Substitutions in a minibinder against a putative restriction endonuclease domain

The target was a putative restriction endonuclease domain-containing protein from a Verrucomicrobiota bacterium, possibly represented here by a single domain.

Target sequence: METIATLEKAVVGADSGRRYTYDELLAEMPESNLPCELWDGEVITSPTPSFHHQQLVARFSYRLYEWVSKQKLGKVVTGPIDMVLSAHRVMQPDVAFVAKDRLSIIGRSINGPVDLAVEIISLGGRDRDRLQKRDLYEQYGVQEFWLVDPEAQTVEVLCLEQGRYQLHARFTLGQNATSRLLPGFEMPVTVLFQGEV

Starting binder sequence: HSAFRRMLREVRERIMEEARALGLSPQEQEIVLAILRLQRRSRYRATIEEDGDYLRHRFEDDPDASEDEFVERLLAFLEKLVRILWRRRQ

Predicted complex (target, then binder):
């Protein structure tokens, strides 16, 4: 009689491709600032982000860092930074927040889900960023997920409730995007996309 | 030490010279080097699938490939990777 593990392997995979763990990736790639993720053990790379993308990262991270630091709530970081969710799953959020009582997950990499993750959609990855990253962050317990869409000039905020993301709100130009995890934090959408002036 | 190691160093030197000549950024050059390092020890056959902005790098074990076959495919694959990265800058 075949084991359950053997049957599940036969049913799931016809794919004979190499699956990397994070440790295996690190052994072949020394210190890395590369935009390189592991998705179910597959190596995923992306090109250098545009100036506009990085400008949005800078504007978002500045306001988040300022609020978090003033309130002494934890730590804020920008990508590329490895968030290790499992041996075969490593993600790189564009901006991340780790709460003060969870700072123990921070080492050379972040060893576990961050508390708040921000993804800034690129034109080439729009549907995948919305669907796949939403599902993965939900699965691994990222408490709050901010999806920033530069083309639509919108900000969507999803909050984890009983293991599932619920939409907190969708914000557009002229509105201040808010956080449930960080009460009082505001990201003015017009300032985010257009700057101050 | 071995002739195989010398061939791999020659592939690396050729590919990195081409990457620099095409004007790939330092980060793009590091991506090429990282992917080469993932392949060097185990004779993996590598393919690239473009998925929006992402490049999916799939590696398949090919234990029956001769050293010459591996070097030839490695060079062809890395030339393809360099060409994709260069094209995306345009």
């Amino acid at each position: 009689m075949e084991t359950i593990a053997t049957l599940e392997k036969a049913v799931v995979g016809a794919d004979s491709g190499r699956r990397y763990t994070y440790d295996e990736l690190l052994a072949e790639m020394p210190e890395s600032n590369l935009p390189c993720e592991l998705w179910d053990g597959e190596v995923i790379t992306s090109p250098t982000p545009s100036f506009h993308h990085q400008q949005l990262v800078a504007r978002f991270s500045y306001r988040l860092y300022e609020w978090v630091s003033k309130q002494k709530l934890g730590k804020v970081v920008t990508g590329p930074i490895d968030m290790v969710l499992s041996a075969h799953r490593v993600m790189q959020p564009d901006v991340a927040f780790v709460a003060k009582d969870r700072l123990s997950i921070i080492g050379r990499s972040i060893n576990g889900p961050v508390d708040l993750a921000v993804e800034i959609i690129s034109l080439g990855g729009r549907d995948r960023d919305r669907l796949q990253k939403r599902d993965l962050y939900e699965q691994y317990g990222v408490q709050e997920f901010w999806l920033v869409d530069p083309e639509a000039q919108t900000v969507e905020v999803l909050c984890l409730e009983q293991g599932r993301y619920q939409l907190h709100a969708r914000f557009t130009l002229g509105q201040n995007a808010t956080s449930r995890l960080l009460p009082g934090f505001e990201m003015p959408v017009t300032v985010l996309f257009q700057g101050e002036v | 030490h071995s002739a195989f190691r010398r061939m791999l160093r020659e592939v690396r030197e050729r590919i990195m010279e081409e990457a620099r000549a095409l004007g790939l950024s330092p980060q793009e050059q590091e991506i090429v080097l990282a992917i080469l390092r993932l392949q060097r020890r185990s004779r993996y056959r590598a393919t690239i699938e473009e998925d929006g902005d992402y490049l999916r790098h799939r590696f398949e074990d090919d234990p029956d490939a001769s050293e010459d076959e591996f070097v030839e495919r490695l060079l062809a694959f890395l030339e393809k990777l360099v060409r994709i990265l260069w094209r995306r800058r345009q």

None of these binders was made or assayed, and all structures and effects on binding are predictions.

Step 1 introduced L38V, H57Q and R58N, and the variant ranked far lower than the parent sequence (the best design so far, here the starting binder). L38, in the binder's second helix, had nestled among target Y20, L25, E28, M29 and V43. In the binder's second strand, H57 had paired with target V43 and hydrogen-bonded to T45, while R58 formed a salt bridge with target E42. The variant could not be placed reliably on the target. Lost hydrophobic bulk and lost charge were both plausible causes.

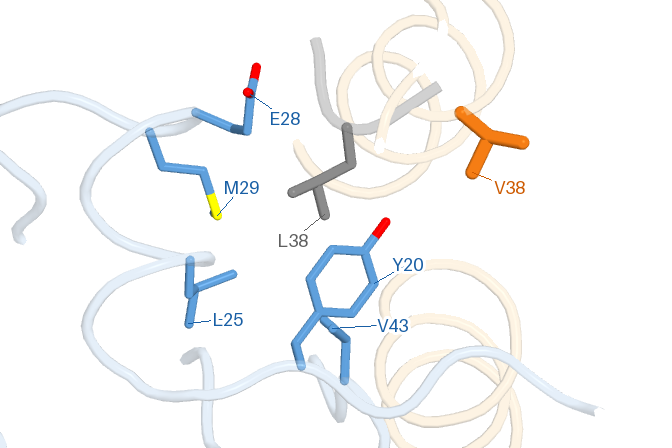
L38V near target Y20, L25, E28, M29 and V43, overlaid on the parent pose, with the old side chain gray, the new one orange and target residues blue. Only one of the repeated predictions is pictured each time, with dashes for its possible hydrogen bonds; only those that persist from model to model count as bonds in the text.

In step 2, E30A and A34N together were expected to hurt binding. These second-helix positions had rested against target L34 and M29, respectively, and the variant's binding mode was uncertain. A polar amide may have been ill suited to the methionine, although shortening E30 could also have contributed.

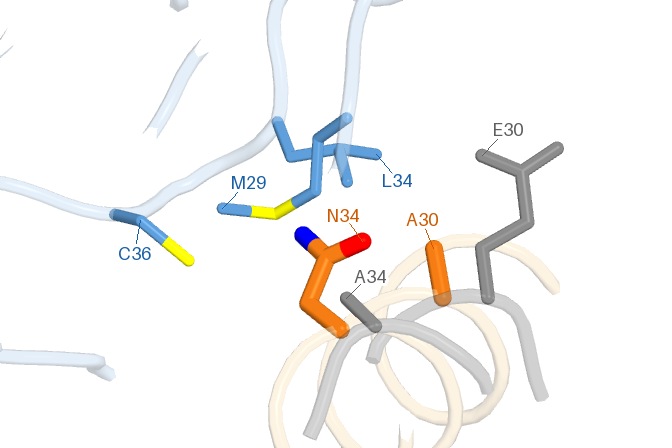
A34N and E30A with target M29, L34 and C36.

Predicted affinity was much lower after step 3, which combined R40N in the second helix with G52K in the loop between the strands. R40 had only grazed target E28, and G52 had only grazed target G124 and R128. No dependable complex emerged, and such faint contacts did not explain why. The turn may have needed glycine's flexibility, or lysine may have been repelled by R128.

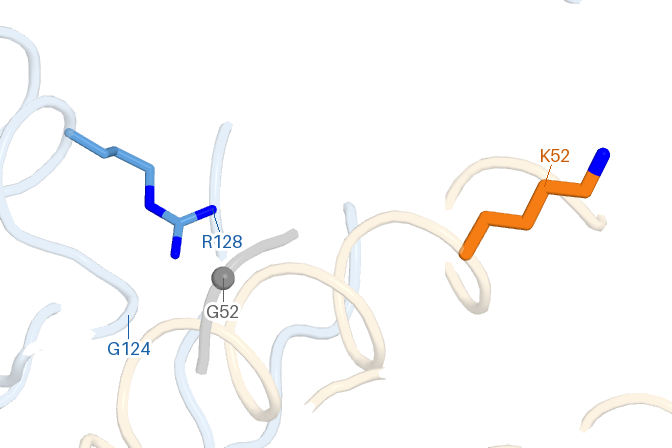
G52K overlaid on the parent pose, beside target G124 and R128.

D51E, tested alone in step 4, was computed to be strongly unfavorable. From the binder's first strand, D51 had engaged target R128 through a salt bridge and a backbone hydrogen bond. Glutamate retained the charge but left the complex poorly defined, suggesting that side-chain length mattered here.

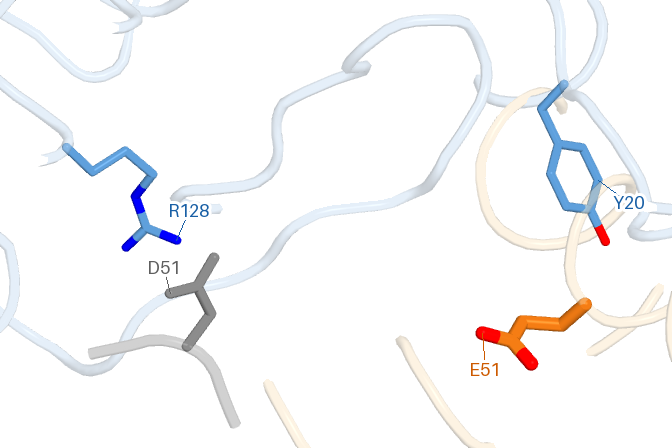
D51E overlaid on the parent pose, with target Y20 and R128.

Step 5 made three substitutions in the second strand, L55N, R56Q and F59I, and ranked far lower. L55 had paired with the backbone of target T45, and R56 had formed a salt bridge with target E42 while lying against I44. F59 had paired with the backbone of target R18 and contacted Y20 and V43. The variant had no convincing pose. Asparagine's weak preference for strands, the lost charge or the lost ring could each have been responsible.

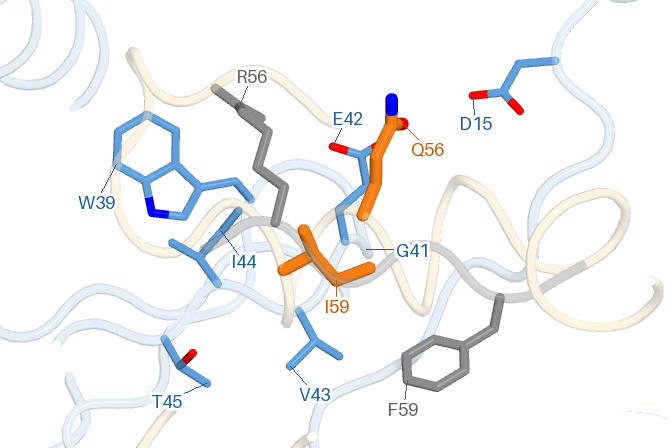
R56Q and F59I overlaid on the parent pose, with target D15, W39 and G41 through T45.

Step 6 examined F59A by itself, and it was expected to hurt greatly. Alanine could in principle still pair with the backbone of target R18, but it had no ring to cover Y20 and V43. The binder's position became uncertain, implying that the starting design depended on this packing.

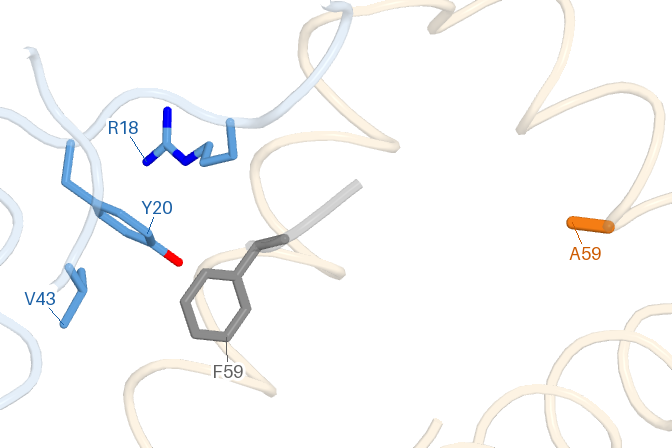
F59A overlaid on the parent pose, near target R18, Y20 and V43.

With A34L in step 7, predicted affinity was much higher. The alanine had reached only target M29, whereas leucine touched target L25, E28, M29 and L34. Nearby, binder E30 gained contact with target P30, and binder R37 hydrogen-bonded to the backbone of target E28. Leucine probably filled a largely hydrophobic space that neither alanine nor the asparagine of step 2 could satisfy. A34L entered the parent sequence.

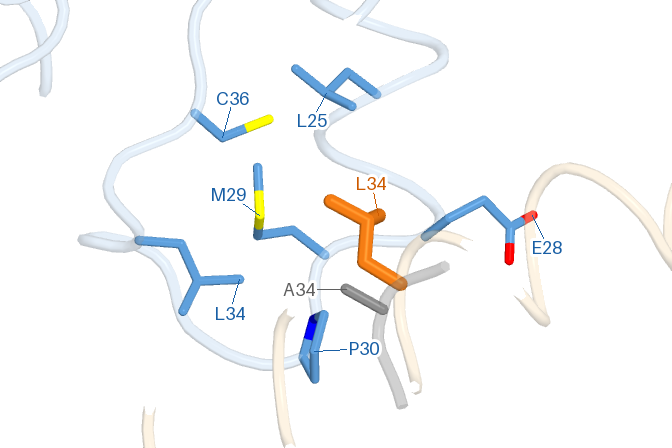
A34L among target L25, E28, M29, P30, L34 and C36.

Step 8 combined R41K, Y54R and H57Y, a set computed to be strongly favorable. In the second helix, K41 preserved the salt bridge with target E28. In the second strand, Y57 preserved the histidine's interactions with target V43 and T45. Y54 had lain against target I44 and S46 and hydrogen-bonded to D129, whereas R54 lay against W39 and I44, formed a salt bridge with D129 and hydrogen-bonded to Q132. Arginine's long stem and charged tip appeared to suit this mixed surface, though its contribution was not isolated. All three substitutions were carried forward.

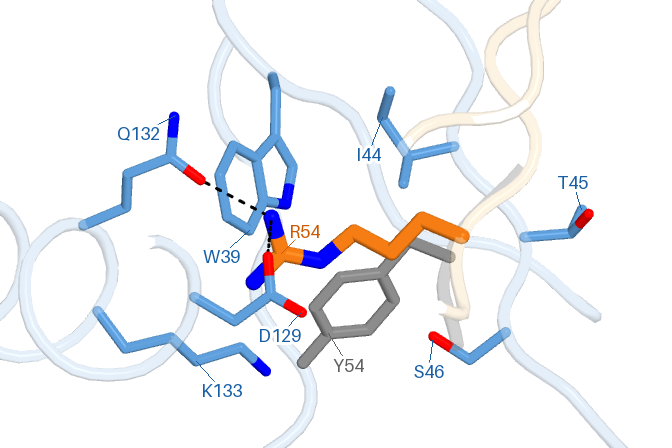
Y54R with target W39, I44, T45, S46, D129, Q132 and K133.

Step 9 applied F59A to the updated parent sequence, and predicted affinity was essentially unchanged. The backbone pairing with target R18 survived, contact with Y20 disappeared, and binder I31 and L34 picked up contacts with target L34. Compared with step 6, this suggested that the intervening substitutions had made the ring dispensable. The parent sequence kept F59.

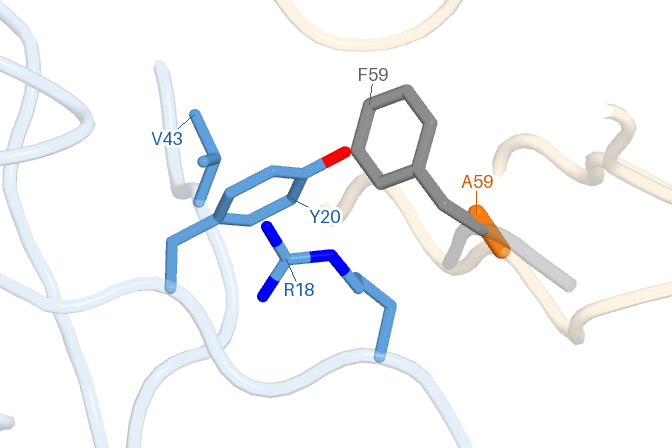
F59A beside target R18, Y20 and V43.

The pair E28A and R56L ranked lower in step 10. Binder E28, in the second helix, had hydrogen-bonded to target T48, and alanine made no lasting contact. L56 touched target E42 and I44, giving up the salt bridge with E42 but also removing a positive charge near target R128. Either lost polar interaction might have accounted for the decline.

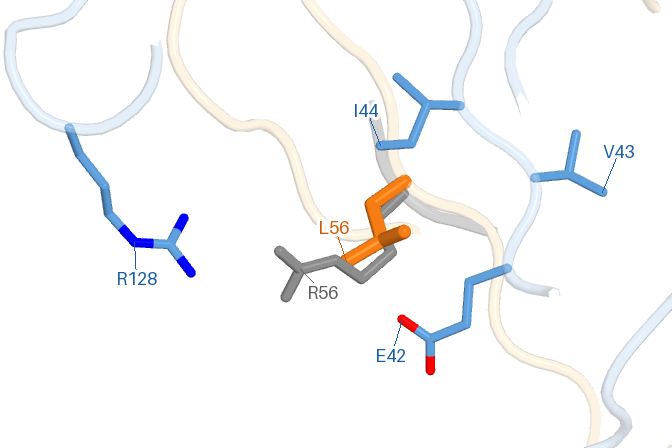
R56L with target E42, V43, I44 and R128.

In step 11, L38Y was computed to be highly unfavorable. The leucine had sat against target Y20 and L25, and with tyrosine no reliable arrangement was found. The larger, polar-tipped ring may not have fitted. Together with the valine of step 1, which was not tested alone, this pointed to a site suited to leucine's size and shape.

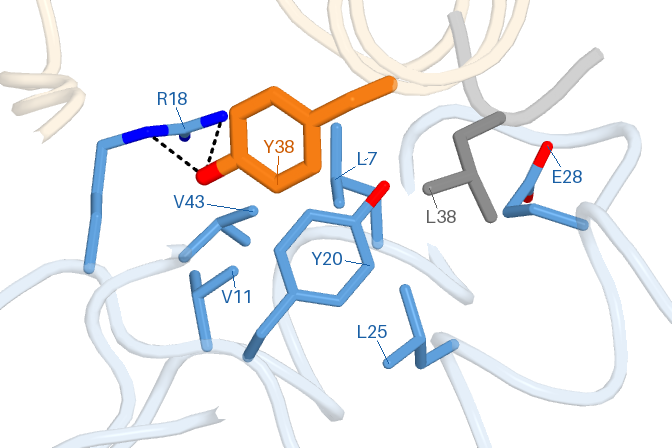
L38Y with target L7, V11, R18, Y20, L25, E28 and V43.

Step 12 paired F59A with E67D and ranked about level with the parent sequence, which was retained. Position 67, in the third helix, made no persistent target contact with either acid. A59 again kept the pairing with target R18 and lost Y20. The contacts gained in step 9 reappeared, along with one between binder R58 and target E42.

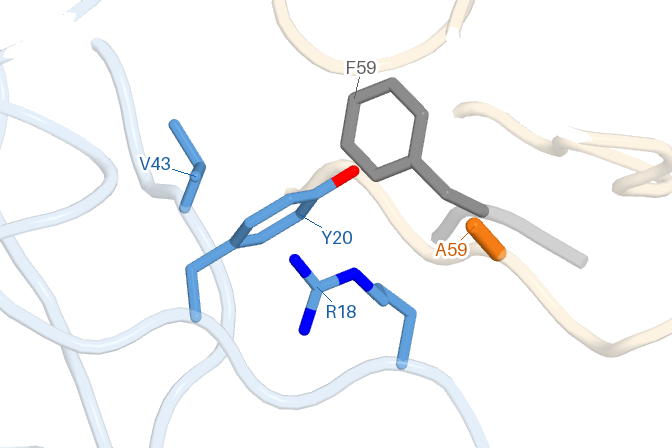
F59A near target R18, Y20 and V43.

I31M, D53Q and L55V, introduced in step 13, were expected to hurt substantially. In the second helix, M31 added target C36 and V43 to the isoleucine's contacts with P35 and T45. In the loop, Q53 stayed against target P47, reached G124 and G125, and hydrogen-bonded to the backbone of L123 and G124. V55 kept the pairing with target T45. The contacts did not explain the result, since the interface gained interactions while predicted affinity fell.

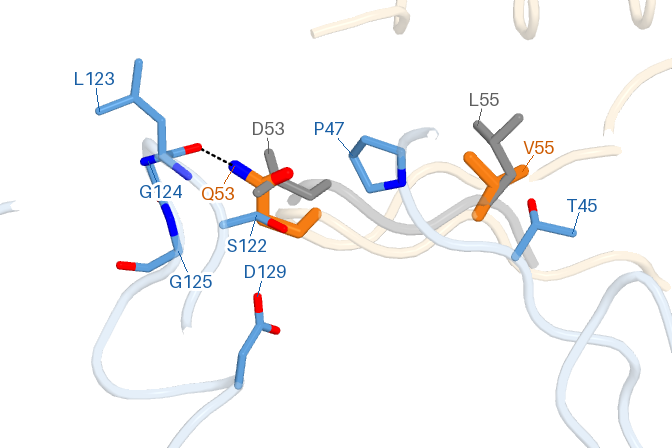
D53Q and L55V with target T45, P47, S122 through G125 and D129.

Step 14 comprised Q27R, G52Y and R54H, and predicted affinity was far lower. Q27, in the second helix, had only brushed target P35, S46, T48 and P49, and G52 had brushed target R126. The variant's placement was unresolved. Histidine, shorter and mostly neutral, was unlikely to reproduce the interactions of R54 with target D129 and Q132. As in step 3, replacing the loop glycine was another possible cause.

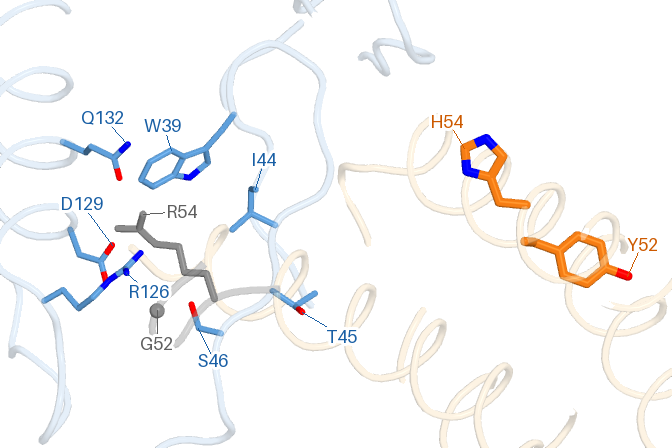
R54H and G52Y overlaid on the parent pose, with target W39, I44, T45, S46, R126, D129 and Q132.

The step 15 variant, carrying S25L, K41R and Y57R, ranked much lower and lacked a well-defined binding mode. Leucine could not replace the side-chain hydrogen bond from S25, in the loop before the second helix, to target T48. Arginine at 57 put a charge where a ring had covered target V43 and T45. K41R seemed the least likely cause, since arginine there had previously formed the same salt bridge with target E28.

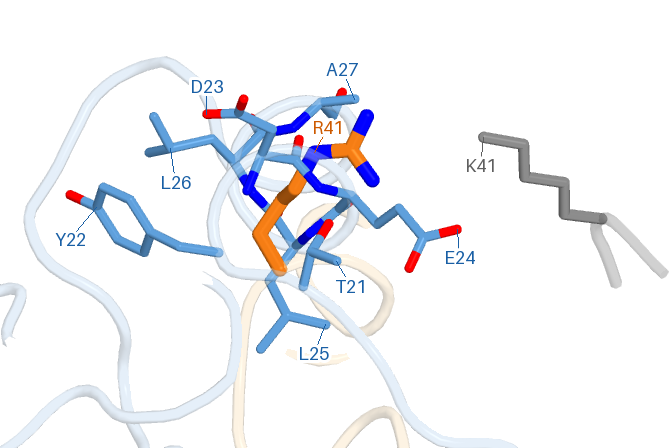
K41R overlaid on the parent pose, beside target T21 through A27.

In step 16, E30R and R56T together were expected to help. R30 kept the glutamate's contacts with target M29 and P35 and added hydrogen bonds to target S32 and the backbone of N33. T56 touched target E42 and I44, shedding both the salt bridge and the like-charge approach to R128. Elsewhere, binder R37 reached target M29, binder K41 reached target E24, and binder S42 replaced Y44 as a partner of target R18. The new hydrogen bonds or threonine's preference for strands may have contributed, and the salt bridge at 56 appeared nonessential. Both substitutions joined the parent sequence.

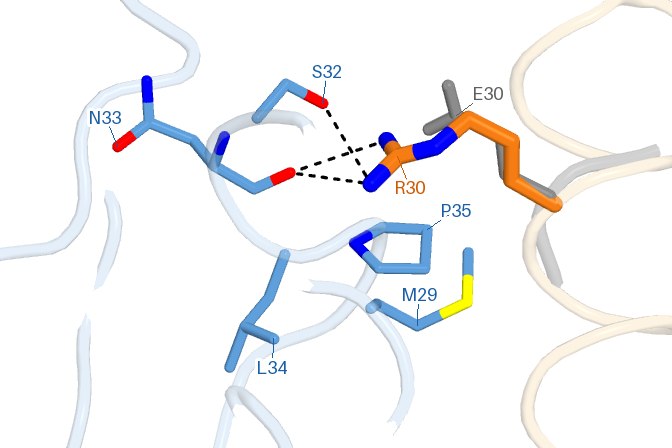
E30R with target M29, S32, N33, L34 and P35.

R88M, in step 17, was computed to be unfavorable and was not kept. Both residues at this third-helix position only skimmed target P47, so local contacts offered no explanation. The changes at binder R37, K41, S42 and Y44 seen in step 16 were reversed, suggesting an indirect effect.

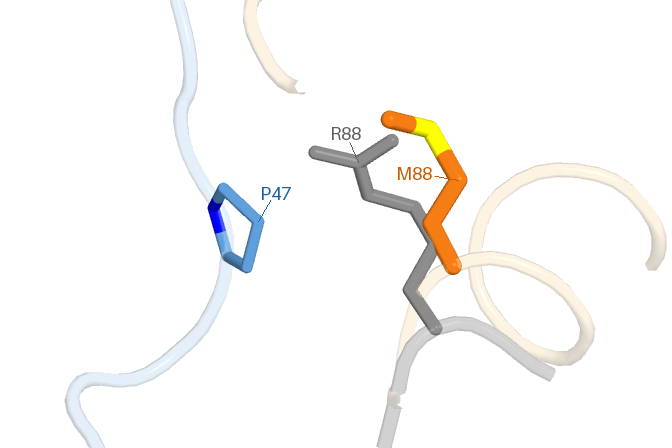
R88M beside target P47.

The best design overall came from step 16 and carried E30R, A34L, R41K, Y54R, R56T and H57Y. It ranked far higher than the starting binder, and its interface was predicted with confidence.

Final binder sequence: HSAFRRMLREVRERIMEEARALGLSPQEQRIVLLILRLQRKSRYRATIEEDGDRLTYRFEDDPDASEDEFVERLLAFLEKLVRILWRRRQ

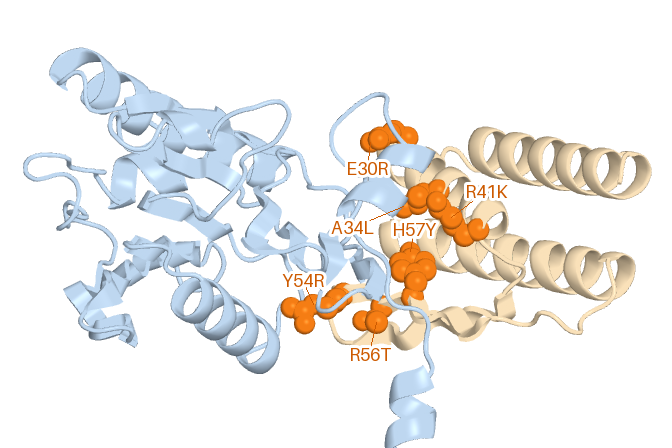
The final complex, with the target pale blue, the binder pale orange and side chains that differ from the start as orange spheres.

Overall, the predictions favored a binder that paired its second strand with the target, through the backbones of positions 55, 57 and 59 to target T45, V43 and R18, and laid a helix across target Y20, M29 and P35. In that helix they favored leucine at 34, the clearest gain from a single substitution, and leucine at 38, with I31 alongside. A ring at 57 covered target V43 and T45, while the ring at 59 mattered in the starting design but little after step 8.

Around this core, the predictions favored the short acid D51 opposite target R128. With less certainty, because they were changed in groups, they favored arginine at 54 for target D129 and Q132, arginine at 30 for target S32 and N33, threonine at 56, a basic residue at 58 for target E42, and hydrogen-bonding side chains at 25 and 28 for target T48. They argued against tyrosine at 38, glutamate at 51 and methionine at 88 and, more tentatively, against replacing G52 or placing asparagine at 34 or arginine at 57.